Side-chain substitutions in a minibinder designed against RusA

The target was the endodeoxyribonuclease RusA from Leptospirillum ferriphilum: MIRFFVAGTPIPKGRPRMTRTGHAYTPQKTRTYESKLAFFGSREMTGKPPLECPLQVDLMVVLPIPESWSRKKKAEALACKILPTGRKDLDNFVKILDGLNGIVWKDDGQICALSARKVYGEIPGLHIVIEEYLS

The starting design was a minibinder of 70 residues: MFEIIYEEDEYGLVTLELKSKNSDYTLYAFNYEGEYYILIEKNGKYKKITKEEFSDVLDEVEEIIKKYLQ

Predicted complex (target, then binder):
Amino acid sequence: MIRFFVAGTPIPKGRPRMTRTGHAYTPQKTRTYESKLAFFGSREMTGKPPLECPLQVDLMVVLPIPESWSRKKKAEALACKILPTGRKDLDNFVKILDGLNGIVWKDDGQICALSARKVYGEIPGLHIVIEEYLS
Amino acid sequence: MFEIIYEEDEYGLVTLELKSKNSDYTLYAFNYEGEYYILIEKNGKYKKITKEEFSDVLDEVEEIIKKYLQ
Repeated sequence: MIRFFVAGTPIPKGRPRMTRTGHAYTPQKTRTYESKLAFFGSREMTGKPPLECPLQVDLMVVLPIPESWSRKKKAEALACKILPTGRKDLDNFVKILDGLNGIVWKDDGQICALSARKVYGEIPGLHIVIEEYLS
Repeated sequence: MFEIIYEEDEYGLVTLELKSKNSDYTLYAFNYEGEYYILIEKNGKYKKITKEEFSDVLDEVEEIIKKYLQ
């Protein structure tokens, strides 16, 4: 079992943005966050080669609680009574796992089971658990 | 021969992105808790660089890291 956390507000894998600057490019924030995932994944492997077996992956996306919310609403968010339903789609966060190709696993085609969820939390980040998928 | 992008996050991770101007790769130098690692990215795939593959570039990258992380 491989388990690690990437601190910092998760940024979903972006699409090339032409309308912001008039030029097609990958947004810097998206590339930097994916590279953080690669770094922490590489560090967790401790020199071991990428896994080659079938995998089960569990992803928990922790988003920051808006500062403008009341104390009561913040407490409800921490208790998971309010969940993040905004524009940051969960499937775009899953795409960030591409940063682990060649680091934790050889290819994301090895992922035979995937569970993902979004929540609010005080320490934003990605919690990632990777296990061999045993039948 | 690199475009240099520096970032420090609020959790103590420093990232130096060195995008090659003449080739299709990017080097990422990370400094975290007194350790640093260098990864190469090509076509969306990351790996650790080898001394044989990038020996002459590693010295330049280390000097750049010292300038930005000092």

The site on RusA was largely helical, combining basic residues (R31, K36, R43) with small ones (S35, A38) and an aromatic pair (F39, F40). The binder approached it with its strands and their connecting loops. Every structure and outcome described here was computed, and none was measured. Each mutant was made from, and compared with, the best design so far, termed the reference. Substituted positions always belong to the binder.

The binder bearing F to E at position 30 and Y to I at position 37 was predicted to underperform the starting design. On strands 3 and 4, both original rings had rested against target F39, with binder F30 also reaching target S35. The mutant could not be placed reliably. A carboxylate is a poor partner for a nonpolar surface, which may explain the loss, although the substitutions were not separated.

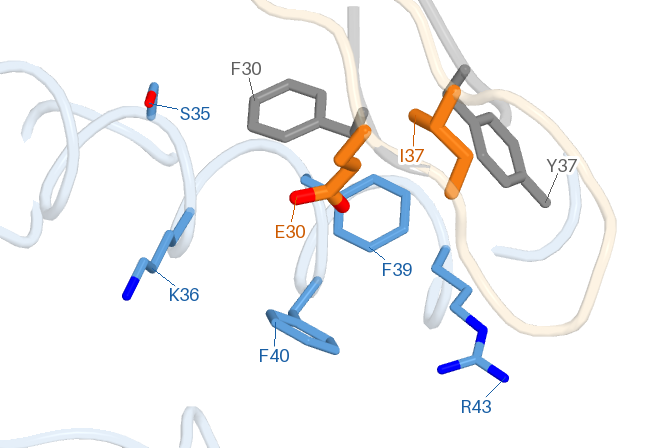
F30E and Y37I overlaid on the reference pose, with old side chains gray, new ones orange, and target S35, K36, F39, F40 and R43 blue. These views use one predicted model apiece and draw its polar contacts as dashes; the text counts only contacts that most of the models share.

For F to V at position 30 with K to E at position 48, the predicted consequence for complex formation was a loss. Binder K48, on strand 5, had only grazed target S42, and no dependable pose emerged for the mutant. Valine is nonpolar but may be too small to cover target F39 as phenylalanine did; the charge reversal could also have contributed.

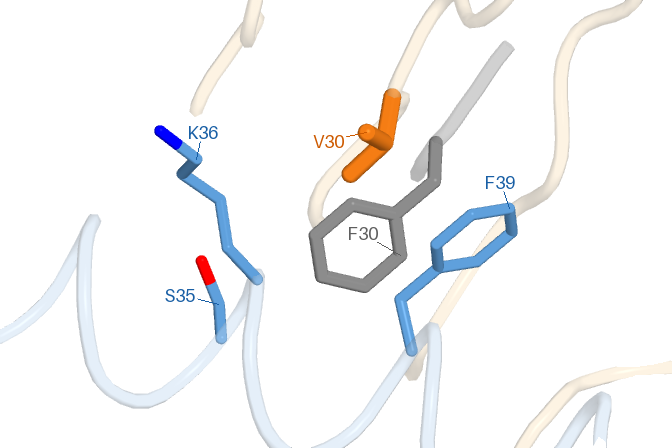
F30V beside target S35, K36 and F39.

With E to Q at position 35 and S to E at position 55 in place, predicted binding fell. Neither original residue, on strand 4 and the helix respectively, had made steady contact with RusA, and the mutant's placement was uncertain. The contacts did not explain this result.

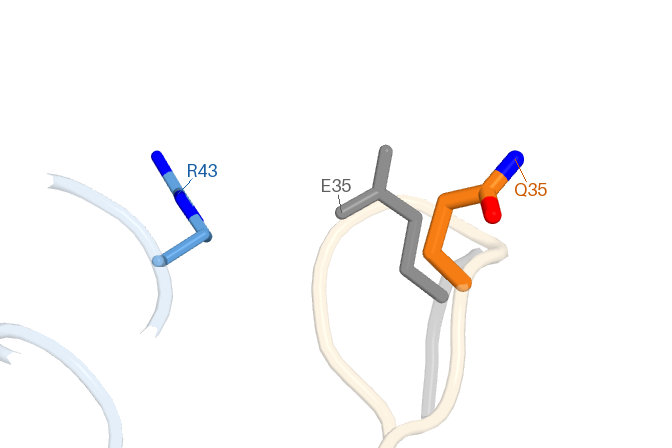
E35Q shown with target R43.

Three substitutions were made together: Y to F at position 28, K to R at position 45 and Y to F at position 46. The predicted outcome was an improvement, and the mutant became the reference. Both rings kept their partners, position 28 against target S35 and position 46 against target E34, S35, A38, G99 and I103, so their hydroxyls appeared dispensable. On strand 5, where lysine had lacked a steady partner, binder R45 formed a salt bridge with target D107 and a hydrogen bond to the backbone of target K106, a double role suited to its guanidinium group. Elsewhere, binder E17 and T26 gained hydrogen bonds to target Q28 and R31 respectively, and binder E41 a salt bridge to that arginine.

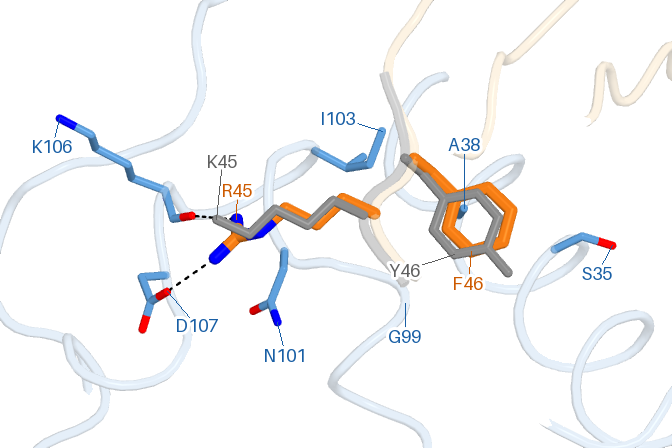
Y46F and K45R among target S35, A38, G99, N101, I103, K106 and D107.

The mutant bearing D to E at position 9 and E to K at position 41 was predicted to underperform the reference by a wide margin. The original acids, on strands 1 and 4, had formed salt bridges with target K36 and R31 respectively. No reliable complex was obtained. Lysine might be repelled by target R31, and the longer acid at position 9 might also have fitted less well.

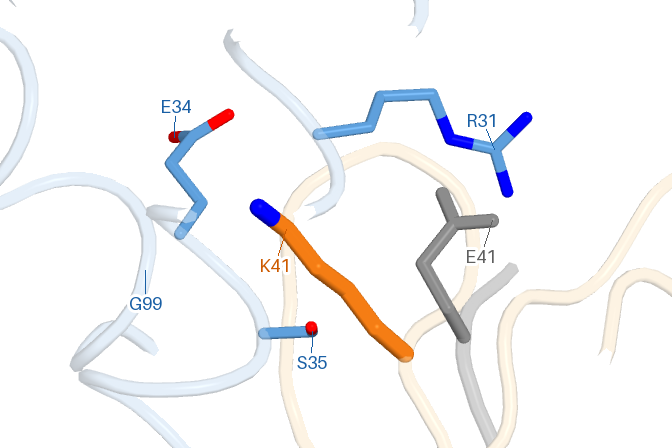
E41K overlaid on the reference pose, near target R31, E34, S35 and G99.

The computed consequence of F to V at position 30 with E to A at position 33 was a large loss in complex formation. The pair removed both a ring lying against target S35 and F39 and a loop carboxylate paired with target R43, leaving the binding mode unresolved. Every mutant lacking binder F30 had fared poorly, suggesting a need for the ring, although it was never replaced alone.

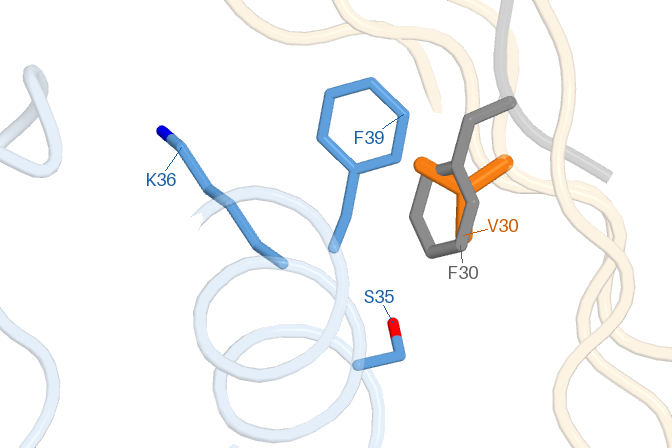
F30V with the neighboring target residues S35, K36 and F39.

With N to K at position 31 and K to R at position 47, modelled binding rose, and both were carried forward. Position 31, on strand 3, still had no steady contact, while position 47, on strand 5, only brushed target I103 before and after. Binder Y37 gained packing and a hydrogen bond with target S42, so the benefit may have been indirect.

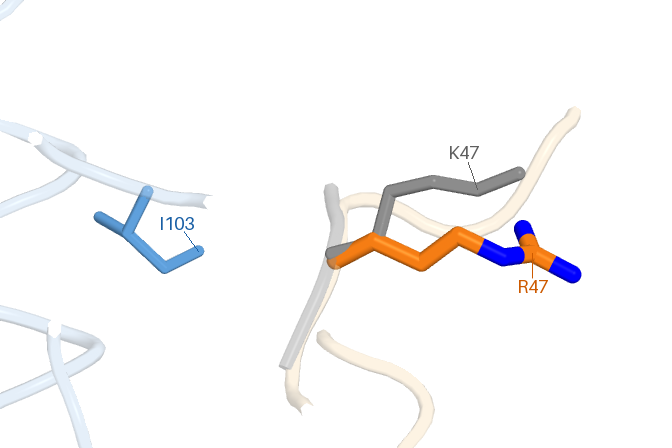
K47R beside target I103.

Strand 1 was then changed by Y to H at position 6 and E to D at position 8. The outcome was a predicted improvement, giving a new reference. Neither original residue had engaged RusA steadily. Binder H6 now hydrogen-bonded to target Q28 and lay against target Q28 and T32, while binder D8 formed a salt bridge with target K36. The more compact side chains plausibly fitted this polar stretch better. Neighboring contacts shifted too: binder E10 replaced D9 as a partner of that lysine, binder F28 and L39 gained packing, and the hydrogen bonds from binder E17 and T26 disappeared.

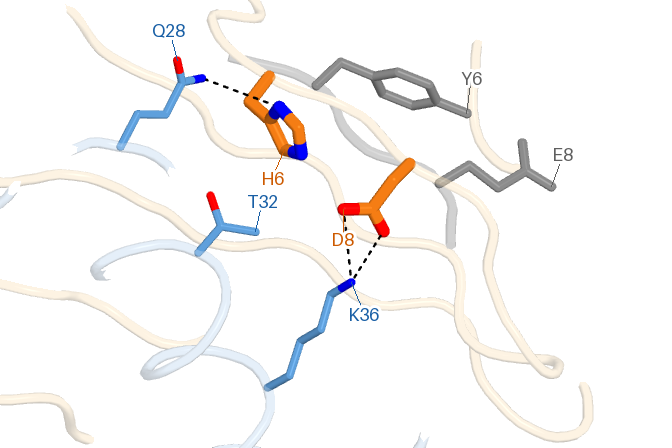
Y6H and E8D facing target Q28, T32 and K36.

The binder bearing Y to F at position 11, E to D at position 33 and L to I at position 39 underperformed the reference in the predictions. Loop position 11 still met target A7 and G8, and position 39, on strand 4, still met target A38 and F39. Binder D33, however, scarcely reached target R43. Loss of this salt bridge through shortening was the most visible explanation, though subtler packing effects could not be excluded.

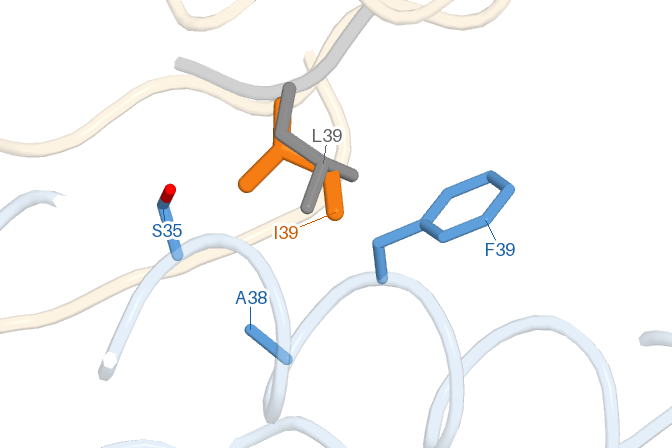
L39I against target S35, A38 and F39.

Y to M at position 11 with E to Q at position 17 made no appreciable difference to predicted complex formation, and neither was kept. Methionine retained contact with target A7 but not G8. On strand 2, glutamine exchanged the salt bridge with target R31 for hydrogen bonds to target Q28 and T32. The binder gained hydrogen bonds and lost packing elsewhere, so the effects may have balanced.

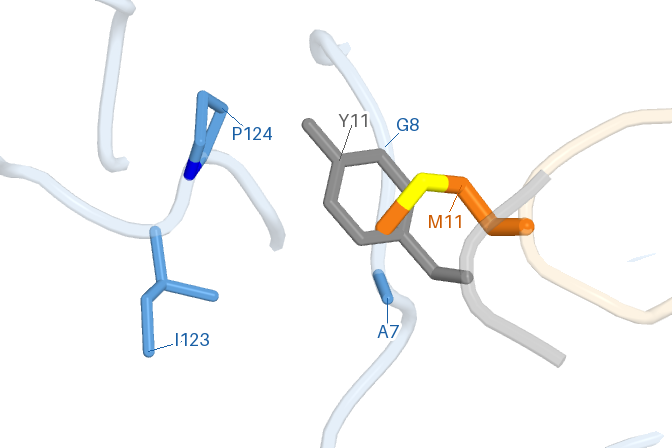
Y11M near target A7, G8, I123 and P124.

With S to H at position 20 and E to Y at position 41 in place, predicted binding rose, and this mutant became the reference. Loop position 20 had no steady partner in either form. Binder E41 had by then been only marginally in touch with target R31, whereas tyrosine packed against it. Binder E17 also gained packing there, while binder L39 lost contact with target F39. Aromatic rings lie favorably along arginine side chains, making the tyrosine the likelier contributor, although it was not tested alone.

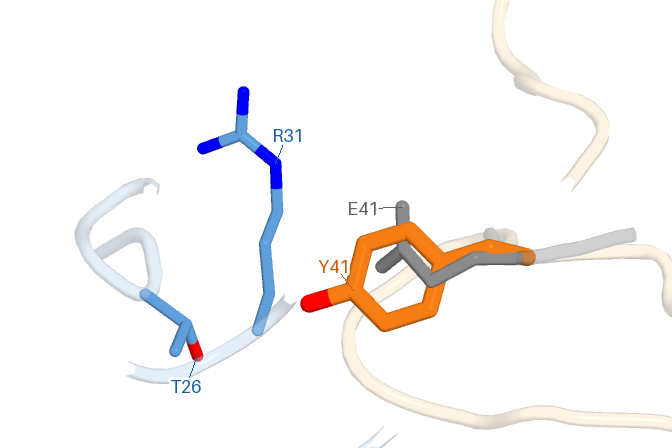
E41Y beside target T26 and R31.

The binder was next given E to D at position 10 and S to E at position 23. The outcome was a steep decline in predicted binding. Binder E10, on strand 1, had by then only skimmed target K36, and the binder's loop residue S23 had no steady contact. The mutant lacked a trustworthy pose, and these sparse contacts did not account for so large an effect.

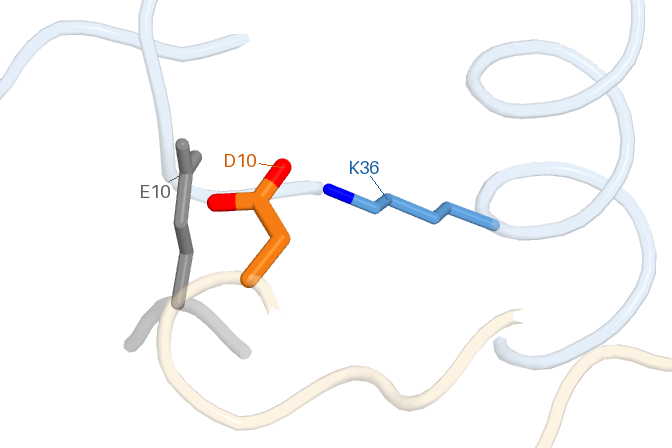
E10D overlaid on the reference pose, near target K36.

The mutant bearing E to K at position 7 and T to I at position 15 was predicted to perform like the reference, which was retained. Position 7, on strand 1, stayed unengaged. On strand 2, isoleucine lay against target K36, where threonine had merely grazed target S35 and K36. This added packing was perhaps offset by the loss of binder I5's backbone hydrogen bond to target Q28 and of packing by binder E17 and F28 against target R31.

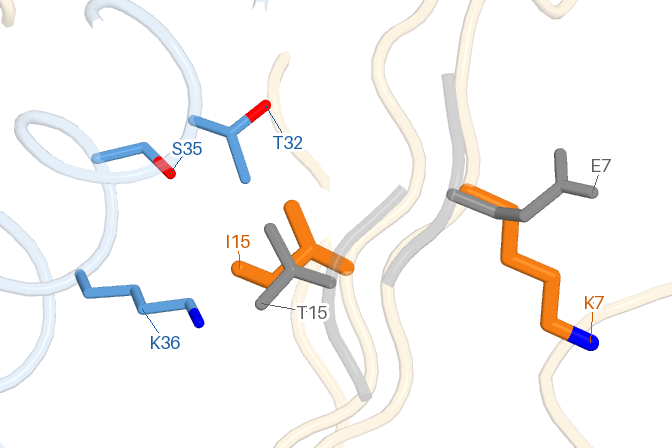
T15I and E7K with target T32, S35 and K36.

For E to K at position 7, Y to A at position 37 and L to H at position 58, the computed effect on complex formation was negligible, and the reference stood. Position 7 and helix position 58 remained without steady contacts, and binder I5 again lost its hydrogen bond. Alanine still touched target F39, suggesting that a large ring was unnecessary at position 37 and that the earlier loss involving isoleucine here owed more to position 30.

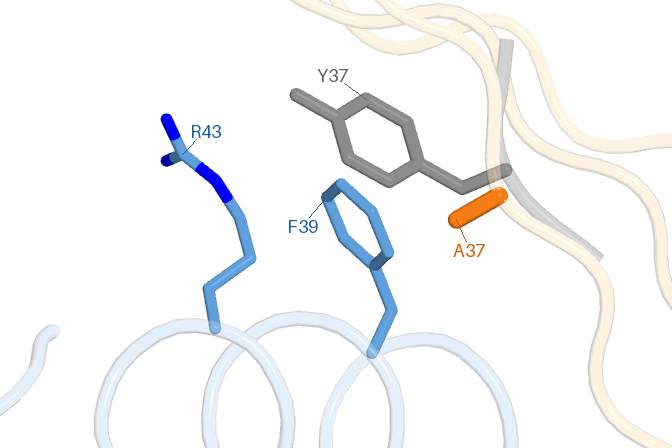
Y37A beside target F39 and R43.

With E to Q at position 17 and F to Q at position 28, modelled binding fell sharply. Binder E17 had packed and paired with target R31, while binder F28, on strand 3, had covered target R31 and S35. No convincing pose remained. Because glutamine at position 17 had been tolerated earlier, replacing the ring with a polar amide was the more probable cause, though the two losses may have compounded each other.

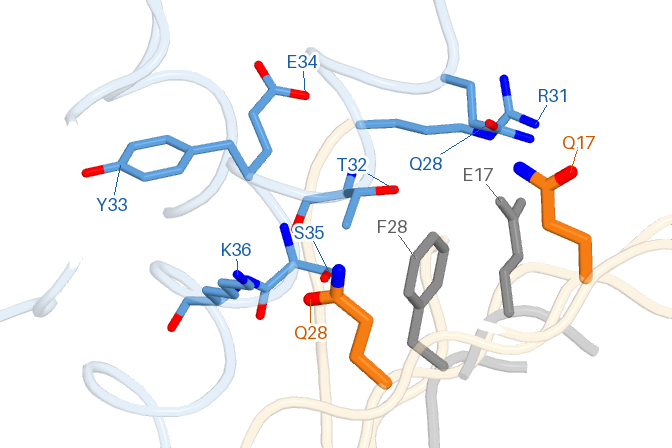
F28Q and E17Q overlaid on the reference pose, along target Q28 and R31 to K36.

Two aromatic residues were changed, Y to H at position 32 and Y to F at position 41. The predicted outcome for binding was a decline. On strand 3, binder Y32 had spanned target F39, F40 and R43; histidine kept the first contact and hydrogen-bonded to the arginine, but no longer reached target F40. Binder F41 still lay against target R31. Reduced coverage of the aromatic pair seemed the likelier cause, although a role for the hydroxyl at position 41 remained possible.

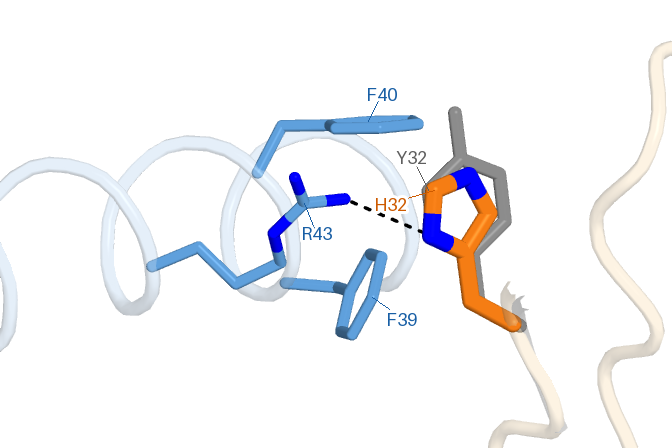
Y32H against target F39, F40 and R43.

The best design overall was the reference established by the substitutions to H20 and Y41, which also carried H6, D8, F28, K31, R45, F46 and R47 from earlier mutants. It was predicted to bind far better than the starting design, with a confidently modelled interface. Its sequence was: MFEIIHEDDEYGLVTLELKHKNSDYTLFAFKYEGEYYILIYKNGRFRKITKEEFSDVLDEVEEIIKKYLQ

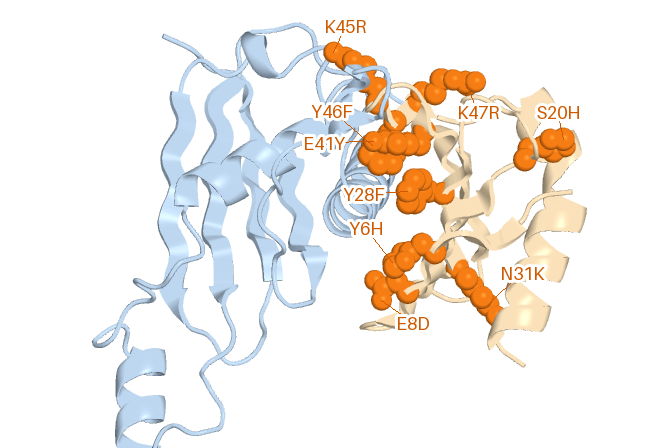
The final complex, with RusA pale blue, the binder pale orange, and side chains differing from the start as orange spheres.

Taken together, the predictions favored a sheet presenting aromatic and aliphatic side chains to the helical site. Binder L13, F30 and Y32 covered the patch around target F39 and F40, binder F28 and Y41 lay against target R31, and binder L39 and F46 met target A38, with the latter ring extending to target G99 and I103. Around this core, the preferred design placed acids at binder positions 8, 17 and 33, opposite target K36, R31 and R43, with the reach of glutamate apparently useful at position 33. It also had a histidine at position 6 hydrogen-bonding to target Q28, and an arginine at position 45 that finally rested against target N101. Binder positions 11, 15, 17 and 37 appeared more tolerant. With the caution that substitutions always came in groups, the predictions argued against smaller or more polar residues at positions 28, 30 and 32, against shortening or removing the acid at position 33, and against a positive charge at position 41, facing target R31.